# Mutational analysis of a nanobody designed against a putative pre-16S rRNA nuclease

The target was a putative pre-16S rRNA nuclease from Bacteria candidate phyla.

Target sequence: MSSSNILALDVGEVRVGVARANNIARIAEPLSTLEVSETIYDDIKSLVEQHDCAVVVVGLPRNMRGEETAQSVRIRAFVGELKQALAVPIVFQDESLTSVKAEQSLQQRKTGYNKGDVDALAAVYILEDYLATSESK

Starting nanobody, numbered sequentially along the chain: EVQLVESGGGLVQAGESLRLSCAASGSLDGVVYMGWYRQPPGKQREGVAAITDDGDENYAESVKGRFAISKANAKNTVYLQMNSLRPEDTAVYYCKVYIRVNQYWGQGTQVTVSS

Here is the predicted structure of the unmutated complex.
């Protein structure tokens, strides 16, 4: 077994929040927030290469009954395009309310924050959930 | 414990084909993907191809159209069909399995393509 880096994405309409962890330290950290543009897929590819990531985790929101939403359909379409640019696989992490959790956490810190900070922290929560569900023993 | 056994490497002439095999054994619950990486002489190891548990395939741009990855799920075995080989494809080829959040590597098999 060797170390592997993991990139997690919180895909929104305007911005993509990005977090990173490795499988040994298992500490998820915010990395950046990308603006959705014509270059978004290349921007993500660059981060995957820069950080030598073994897998990309994309958050897939569902309603409280676990059903597909318009947002989740849009995220699947985004991933379909992103897949063509990447040499590493993409996996989904089911999640809900991560943006709400991220905003509440930033408000409690009593520091200034912006929407990009919320997106990046939401990506951290996605990645923490991914790491936690993979610890099955 | 995870064990990976590669086979199929060797010396071939440019334009010929080789087929690599990698059999995985041990604690294989939670496989996310299996794949092939290569390390050319004097260079860093680079990804070649990967196939997910549900059959999605990824390829490096330099091998698209020439290499094909496939798997036999009942045997936990992944294959790399390498066609139209070039001297630039000369490398040690490593099998990889990604299980949950961890990656595991084979010992590597040499592929040498002479002109």
């Amino acid at each position: 077994m060797s170390s592997s880096n993991i990139l997690a994405l919180d895909v929104g309409e305007v911005r993509v929040g990005v977090a990173r962890a490795n499988n040994i330290a298992r500490i998820a950290e915010p990395l950046s927030t990308l603006e959705v543009s014509e270059t978004i897929y290349d921007d993500i590819k660059s981060l995957v290469e820069q950080h030598d990531c073994a897998v990309v985790v994309v958050g897939l929101p569902r309603n409280m009954r676990g059903e597909e939403t318009a947002q989740s359909v849009r995220i699947r379409a985004f991933v379909g395009e992103l897949k063509q640019a990447l040499a590493v696989p993409i996996v989904f992490q089911d999640e809900s309310l991560t943006s709400v959790k991220a905003e509440q956490s930033l408000q409690q810190r009593k520091t200034g924050y912006n929407k990009g900070d919320v997106d990046a922290l939401a990506a951290v929560y996605i990645l923490e959930d991914y790491l936690a569900t993979s610890e099955s023993k | 414990e995870v064990q990976l056994v590669e086979s199929g490497g060797g010396l071939v002439q440019a334009g010929e084909s080789l087929r690599l095999s990698c059999a995985a054994s041990g604690s294989l619950d939670g496989v996310v993907y299996m794949g092939w990486y290569r390390q050319p002489p004097g260079k860093q190891r680079e990804g070649v191809a990967a196939i997910t548990d549900d059959g999605d395939e990824n390829y490096a741009e330099s091998v698209k159209g020439r290499f094909a990855i496939s798997k036999a799920n009942a045997k936990n075995t992944v294959y790399l069909q390498m066609n139209s080989l070039r001297p630039e494809d000369t490398a040690v080829y490593y099998c990889k399995v990604y299980i949950r959040v961890n990656q595991y590597w084979g010992q590597g098999t040499q592929v040498t393509v002479s002109s």

All structures and binding effects reported here were predicted by computation, not measured.

## R100N

With R100N in CDR3, the nanobody was more likely to bind than the starting design, by the model. N100 kept the backbone hydrogen bond to target Y130 but gave up the arginine's contact with target S134, and binder V101 lost its backbone bond to target S4. These losses did not explain the gain, although they suggested that the long, positive side chain was dispensable. This design became the parent.

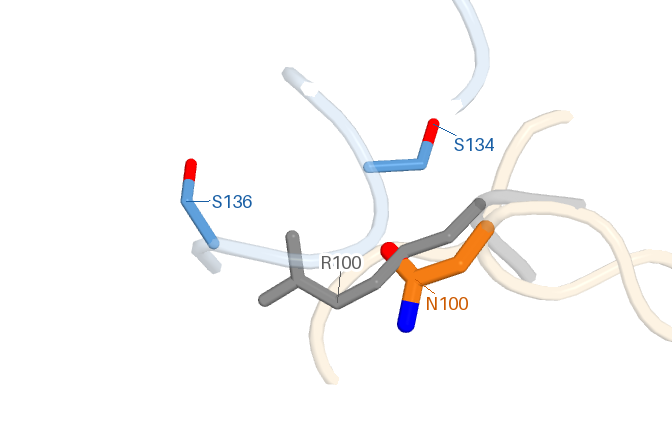
R100N near target S134 and S136, with the old side chain in gray, the new one in orange and target residues in blue. In every panel, a dashed line is a polar contact in that particular model; the description keeps to bonds found in a majority of the models.

## Y33W

The CDR1 mutation Y33W came out far behind the parent in the prediction. Y33 had hydrogen-bonded to the backbone of target A54 and rested against target A54 and P89. The mutant could not be placed reliably, perhaps because tryptophan is bulkier and lacks the tyrosine hydroxyl.

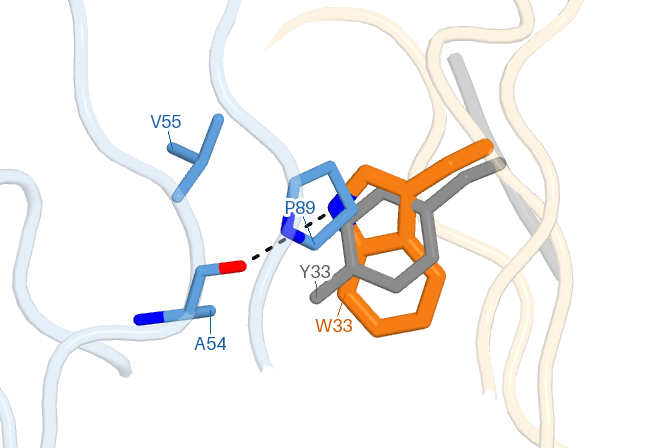
Y33W beside target A54, V55 and P89.

## D56A

D56A, in CDR2, was predicted to destabilize the complex greatly. The aspartate had formed a salt bridge with target K83, which the small, uncharged alanine cannot make. No dependable binding mode emerged, suggesting that this charge pair helped anchor the loop.

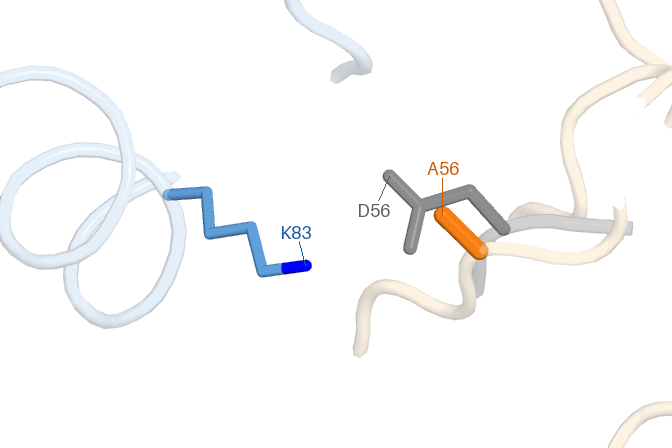
D56A next to target K83.

## E57D, Y98D and V101N

Together, E57D, Y98D and V101N left the nanobody far less likely to bind, by the model. In the parent, the backbone of E57 bonded to target K83, Y98 lay against target A54 and V55, and V101 contacted target I6, N23 and Y130. The mutant's position was uncertain. Putting a charge against the nonpolar A54 and V55 may have been costly, but no mutation was isolated.

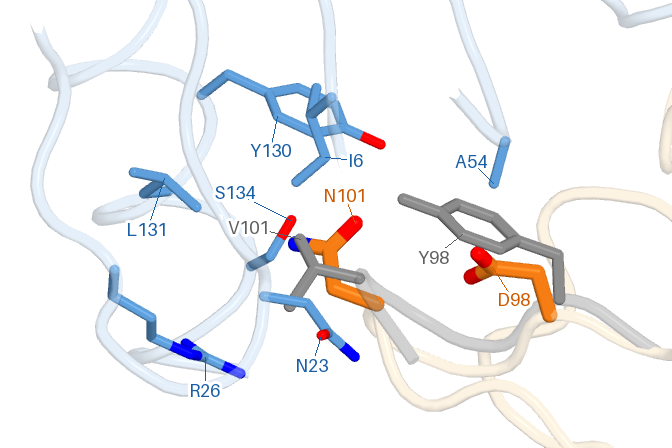
V101N and Y98D laid onto the parent's pose, with target I6, N23, R26, A54, Y130, L131 and S134.

## N100I

The prediction put N100I far behind the parent. N100 had bonded to target Y130 only through its backbone, so that contact did not explain why the mutant found no reliable placement. A branched, hydrophobic side chain may have suited the loop's shape or surroundings less well than a polar one.

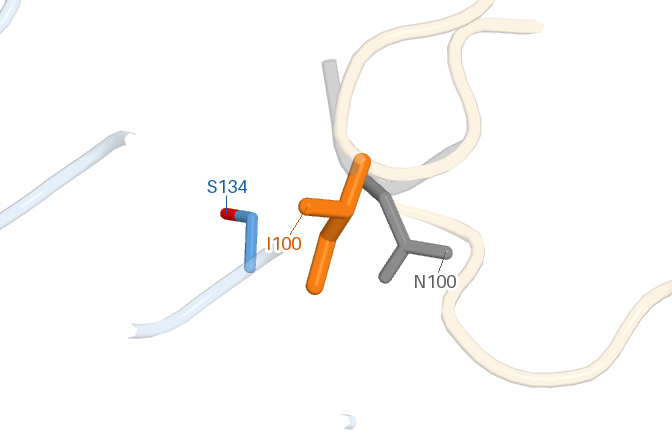
N100I laid onto the parent's pose, near target S134.

## Y59W

Y59W, in CDR2, left the predicted stability of the complex essentially unchanged. Both rings only grazed target L86 and A87, so the larger one apparently had little to gain. Binder V101 recovered its backbone bond to target S4, but the parent was retained.

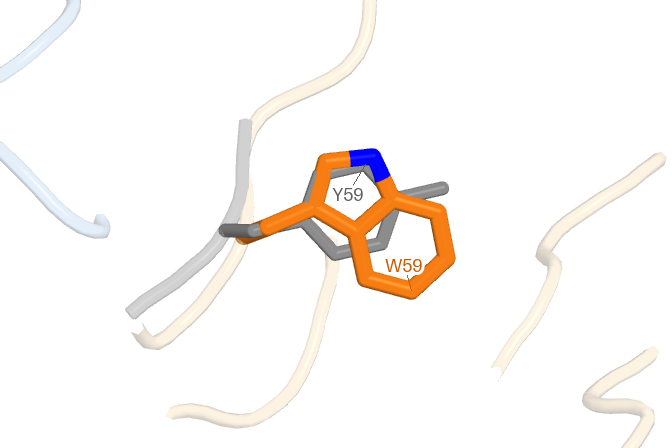
Y59W, with no target residue close enough to be drawn.

## Y33F, D56N and Y104W

The design combining Y33F, D56N and Y104W was much less likely to bind, by the model. It removed the hydroxyl that had bonded to target A54 and the charge that had paired with target K83, and it enlarged the CDR3 ring lying on target M1. No trustworthy arrangement was found. Either polar loss could have contributed, but their effects were not separated.

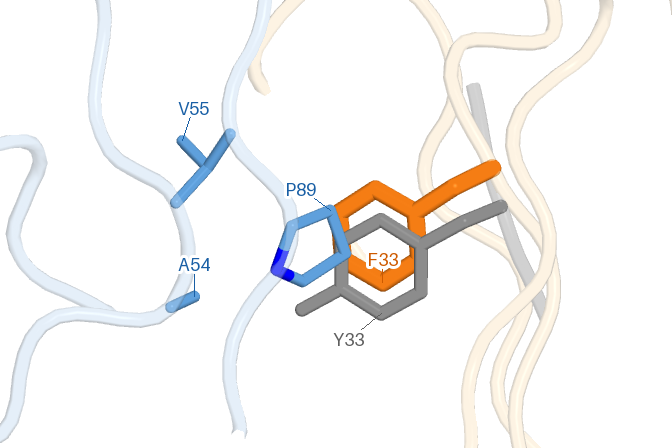
Y33F alongside target A54, V55 and P89.

## E57R, N58Y and N100D

E57R, N58Y and N100D were together predicted to stabilize the complex greatly. N58 had touched target K83, A87 and V88. Y58 kept those contacts, extended to target P89 and I90, and hydrogen-bonded to the I90 backbone. Tyrosine plausibly suited this stretch because its ring can cover nonpolar surface while its hydroxyl reaches the main chain.

R57 lost the backbone bond to target K83, while D100 kept the one to target Y130. Elsewhere, binder V101 regained its bond to target S4, Y33 stopped packing against target A54, and Q103 lost one bond to target S2. The contacts pointed toward Y58, but the gain could be assigned only to the set. All three mutations were carried into the new parent.

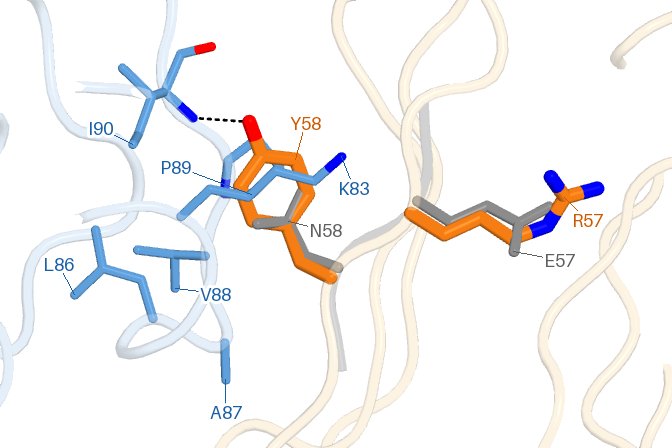
N58Y and E57R with target K83 and L86 through I90.

## V101Q

V101Q came out about level with the parent in the prediction. The glutamine added hydrogen bonds to target R26 and the Y130 backbone and touched target S134. It gave up the valine's packing against target I6 and N23 and the backbone bond to target S4. Polar gains seemed to offset these losses, and the parent was kept.

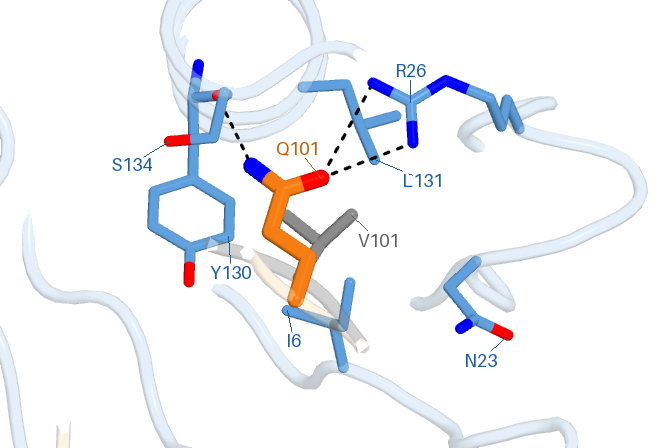
V101Q among target I6, N23, R26, Y130, L131 and S134.

## D56Y, Y59S, K96V and Y104I

A design carrying D56Y, Y59S, K96V and Y104I fell behind in the prediction. Y56 still lay against target K83 but could not form the salt bridge, and S59 remained peripheral. In CDR3, V96 lost a faint contact with target A54, and I104 no longer held target M1. Binder Q103 also lost its bonds to the backbone of target S2 and S3, while Y58 traded packing against target I90 for L86. Both loops appeared to loosen, with no single cause established.

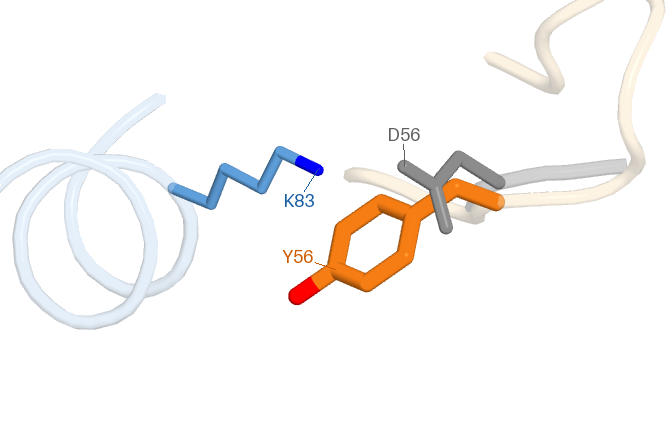
D56Y beside target K83.

## A50N, R57E, Y98F and V101Q

By the model, A50N, R57E, Y98F and V101Q together made binding more likely. In CDR2, N50 preserved the alanine's contact with target P89 and added a hydrogen bond to the backbone of target A87. The restored E57 only brushed target K83, as R57 had. F98 covered target A54 and V55 like the tyrosine, suggesting that the ring was sufficient there.

Q101 again bonded to target R26 and Y130, this time keeping the backbone bond to target S4. Because V101Q alone had been neutral, the gain probably depended on the other mutations or on the combination. This design became the parent.

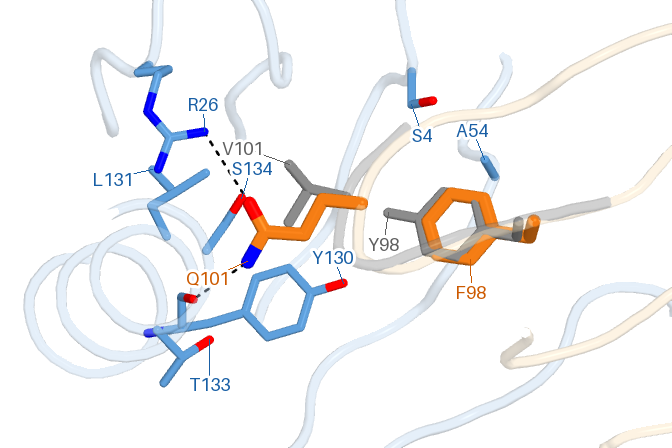
V101Q and Y98F with target S4, R26, A54, Y130, L131, T133 and S134.

## K96R

A large destabilization of the complex was predicted for K96R. The lysine had made only glancing contact with target A54, and the arginine grazed both A54 and V88 of the target. Binder Q101 gained a contact with target L131. These small differences did not account for the result.

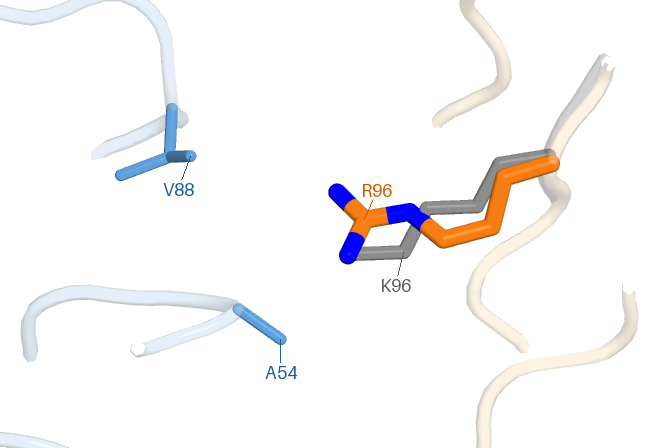
K96R near target A54 and V88.

## Y33F

On its own, Y33F was far less likely to bind than the parent, by the model. The ring stayed against target P89 and reached target V55, but the hydrogen bond to the target A54 backbone disappeared. Binder F98 also lost contact with A54, while Q101 gained a bond to target S134. Since the mutation removed only a hydroxyl, that group appeared central to seating the nanobody here.

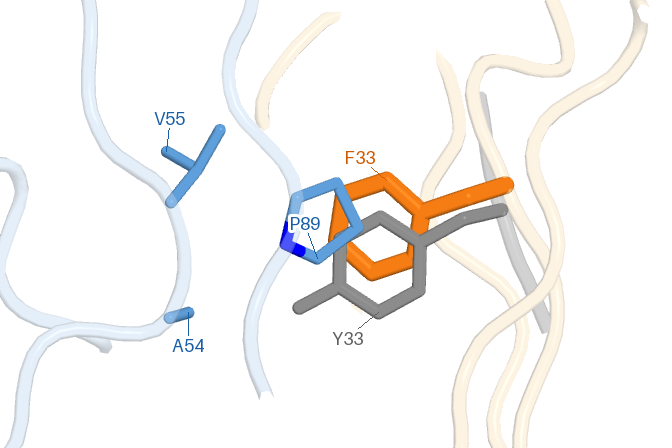
Y33F against target A54, V55 and P89.

## Y58N, F98Y and Q101L

Y58N, F98Y and Q101L came out well behind the parent in the prediction, by a wide margin. The design removed the ring that had spanned target K83 and A87 through I90, and restored a hydroxyl beside target A54 and V55. It also replaced the amide that had bonded to target R26 and Y130 with a nonpolar group. Its placement was unresolved. N58 and Y98 had both been accommodated in earlier parents, so the combination or the leucine may have been responsible.

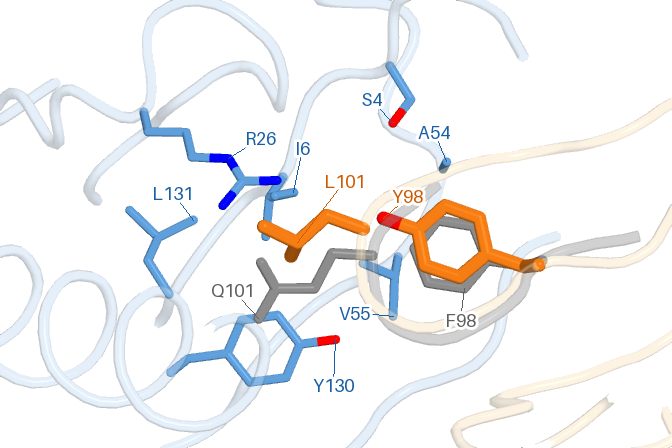
Q101L and F98Y with target S4, I6, R26, A54, V55, Y130 and L131.

## N50M

The model predicted that N50M would strongly destabilize the complex. N50 had bonded to the backbone of target A87 and touched target P89, whereas the mutant had no settled position. Alanine had been tolerated without that bond, so crowding by the longer methionine seemed a likelier cause than the lost bond alone.

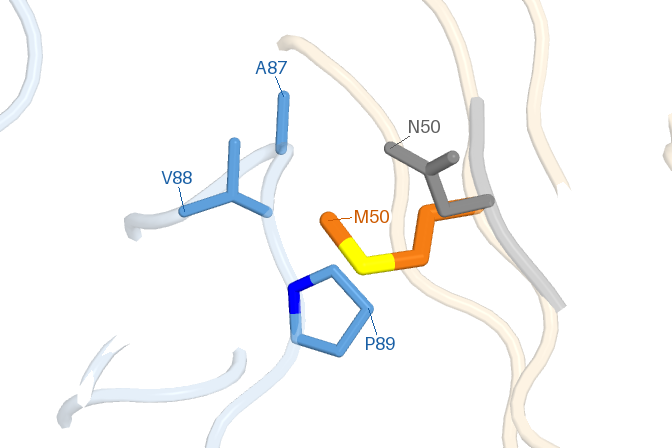
N50M laid onto the parent's pose, beside target A87, V88 and P89.

## Y33I, E57Q, N102M and Q103H

With Y33I, E57Q, N102M and Q103H, binding became far less likely, by the model. The mutations removed the tyrosine that had bonded to target A54 and altered a marginal contact with target K83. They also replaced two CDR3 amides: N102 had engaged target M1 and N23, and Q103 had run along target S2 through S4. The complex could not be modelled reliably. The result agreed with the other substitutions of Y33 but did not isolate that position.

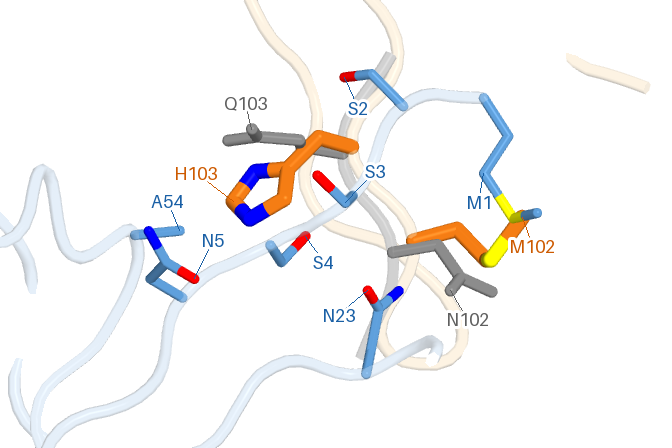
Q103H and N102M laid onto the parent's pose, with target M1 through N5, N23 and A54.

## V32H, F98Y, D100T and Y104V

The combination of V32H, F98Y, D100T and Y104V trailed the parent greatly in the prediction. In the parent, V32 of CDR1 only skimmed target V91, F98 lay on target A54 and V55, D100 had no persistent contact, and Y104 rested on target M1. The mutant gave no dependable binding mode, and these contacts did not single out a cause.

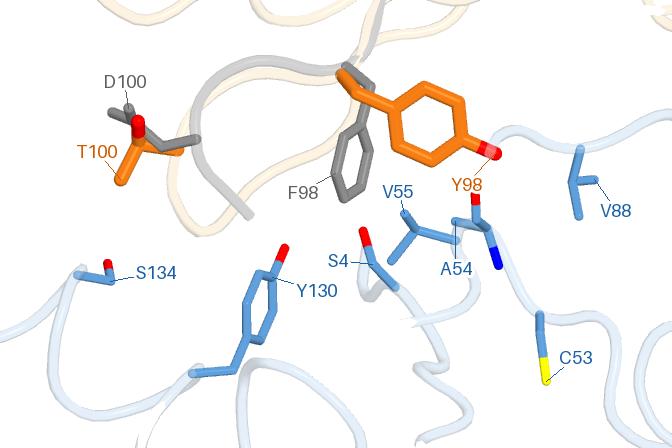
F98Y and D100T laid onto the parent's pose, with target S4, C53, A54, V55, V88, Y130 and S134.

## Resulting design and target preferences

The best design carried A50N, N58Y, Y98F, R100D and V101Q relative to the start. It came out far ahead of the starting nanobody in the prediction, and its interface was modelled with confidence.

Final sequence: EVQLVESGGGLVQAGESLRLSCAASGSLDGVVYMGWYRQPPGKQREGVANITDDGDEYYAESVKGRFAISKANAKNTVYLQMNSLRPEDTAVYYCKVFIDQNQYWGQGTQVTVSS

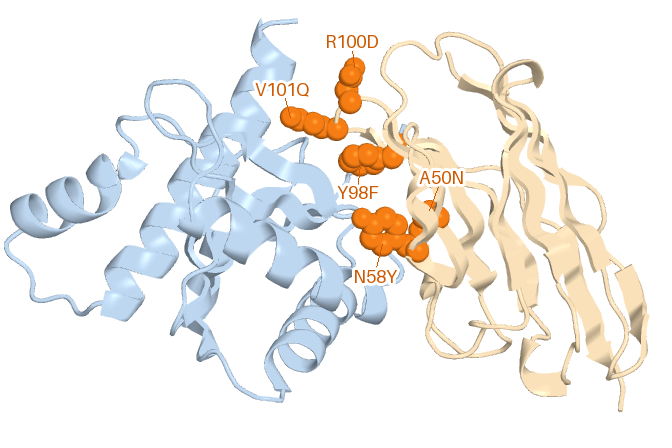
The final complex, with the target in pale blue, the binder in pale orange and side chains that differ from the start as orange spheres.

The predictions favored a binder that covered the target's nonpolar patch at A54, V55 and A87 through I90 while hydrogen-bonding to its exposed backbone. The clearest preferences were for tyrosine at binder position 33, bonding to target A54, and aspartate at 56, pairing with target K83. Tyrosine at 58, a compact residue such as asparagine at 50 and an aromatic ring at 98 completed this face, although their individual benefits were not isolated.

At the target's N-terminus, the favored designs kept binder N102, Q103, Y104 and framework W105 along target M1 through S4. Binder position 101 accepted valine or glutamine near target N23 and Y130, and position 100 fared best with a short polar side chain. The predictions argued against removing the Y33 hydroxyl or the D56 charge, and against methionine at 50, arginine at 96 or isoleucine at 100.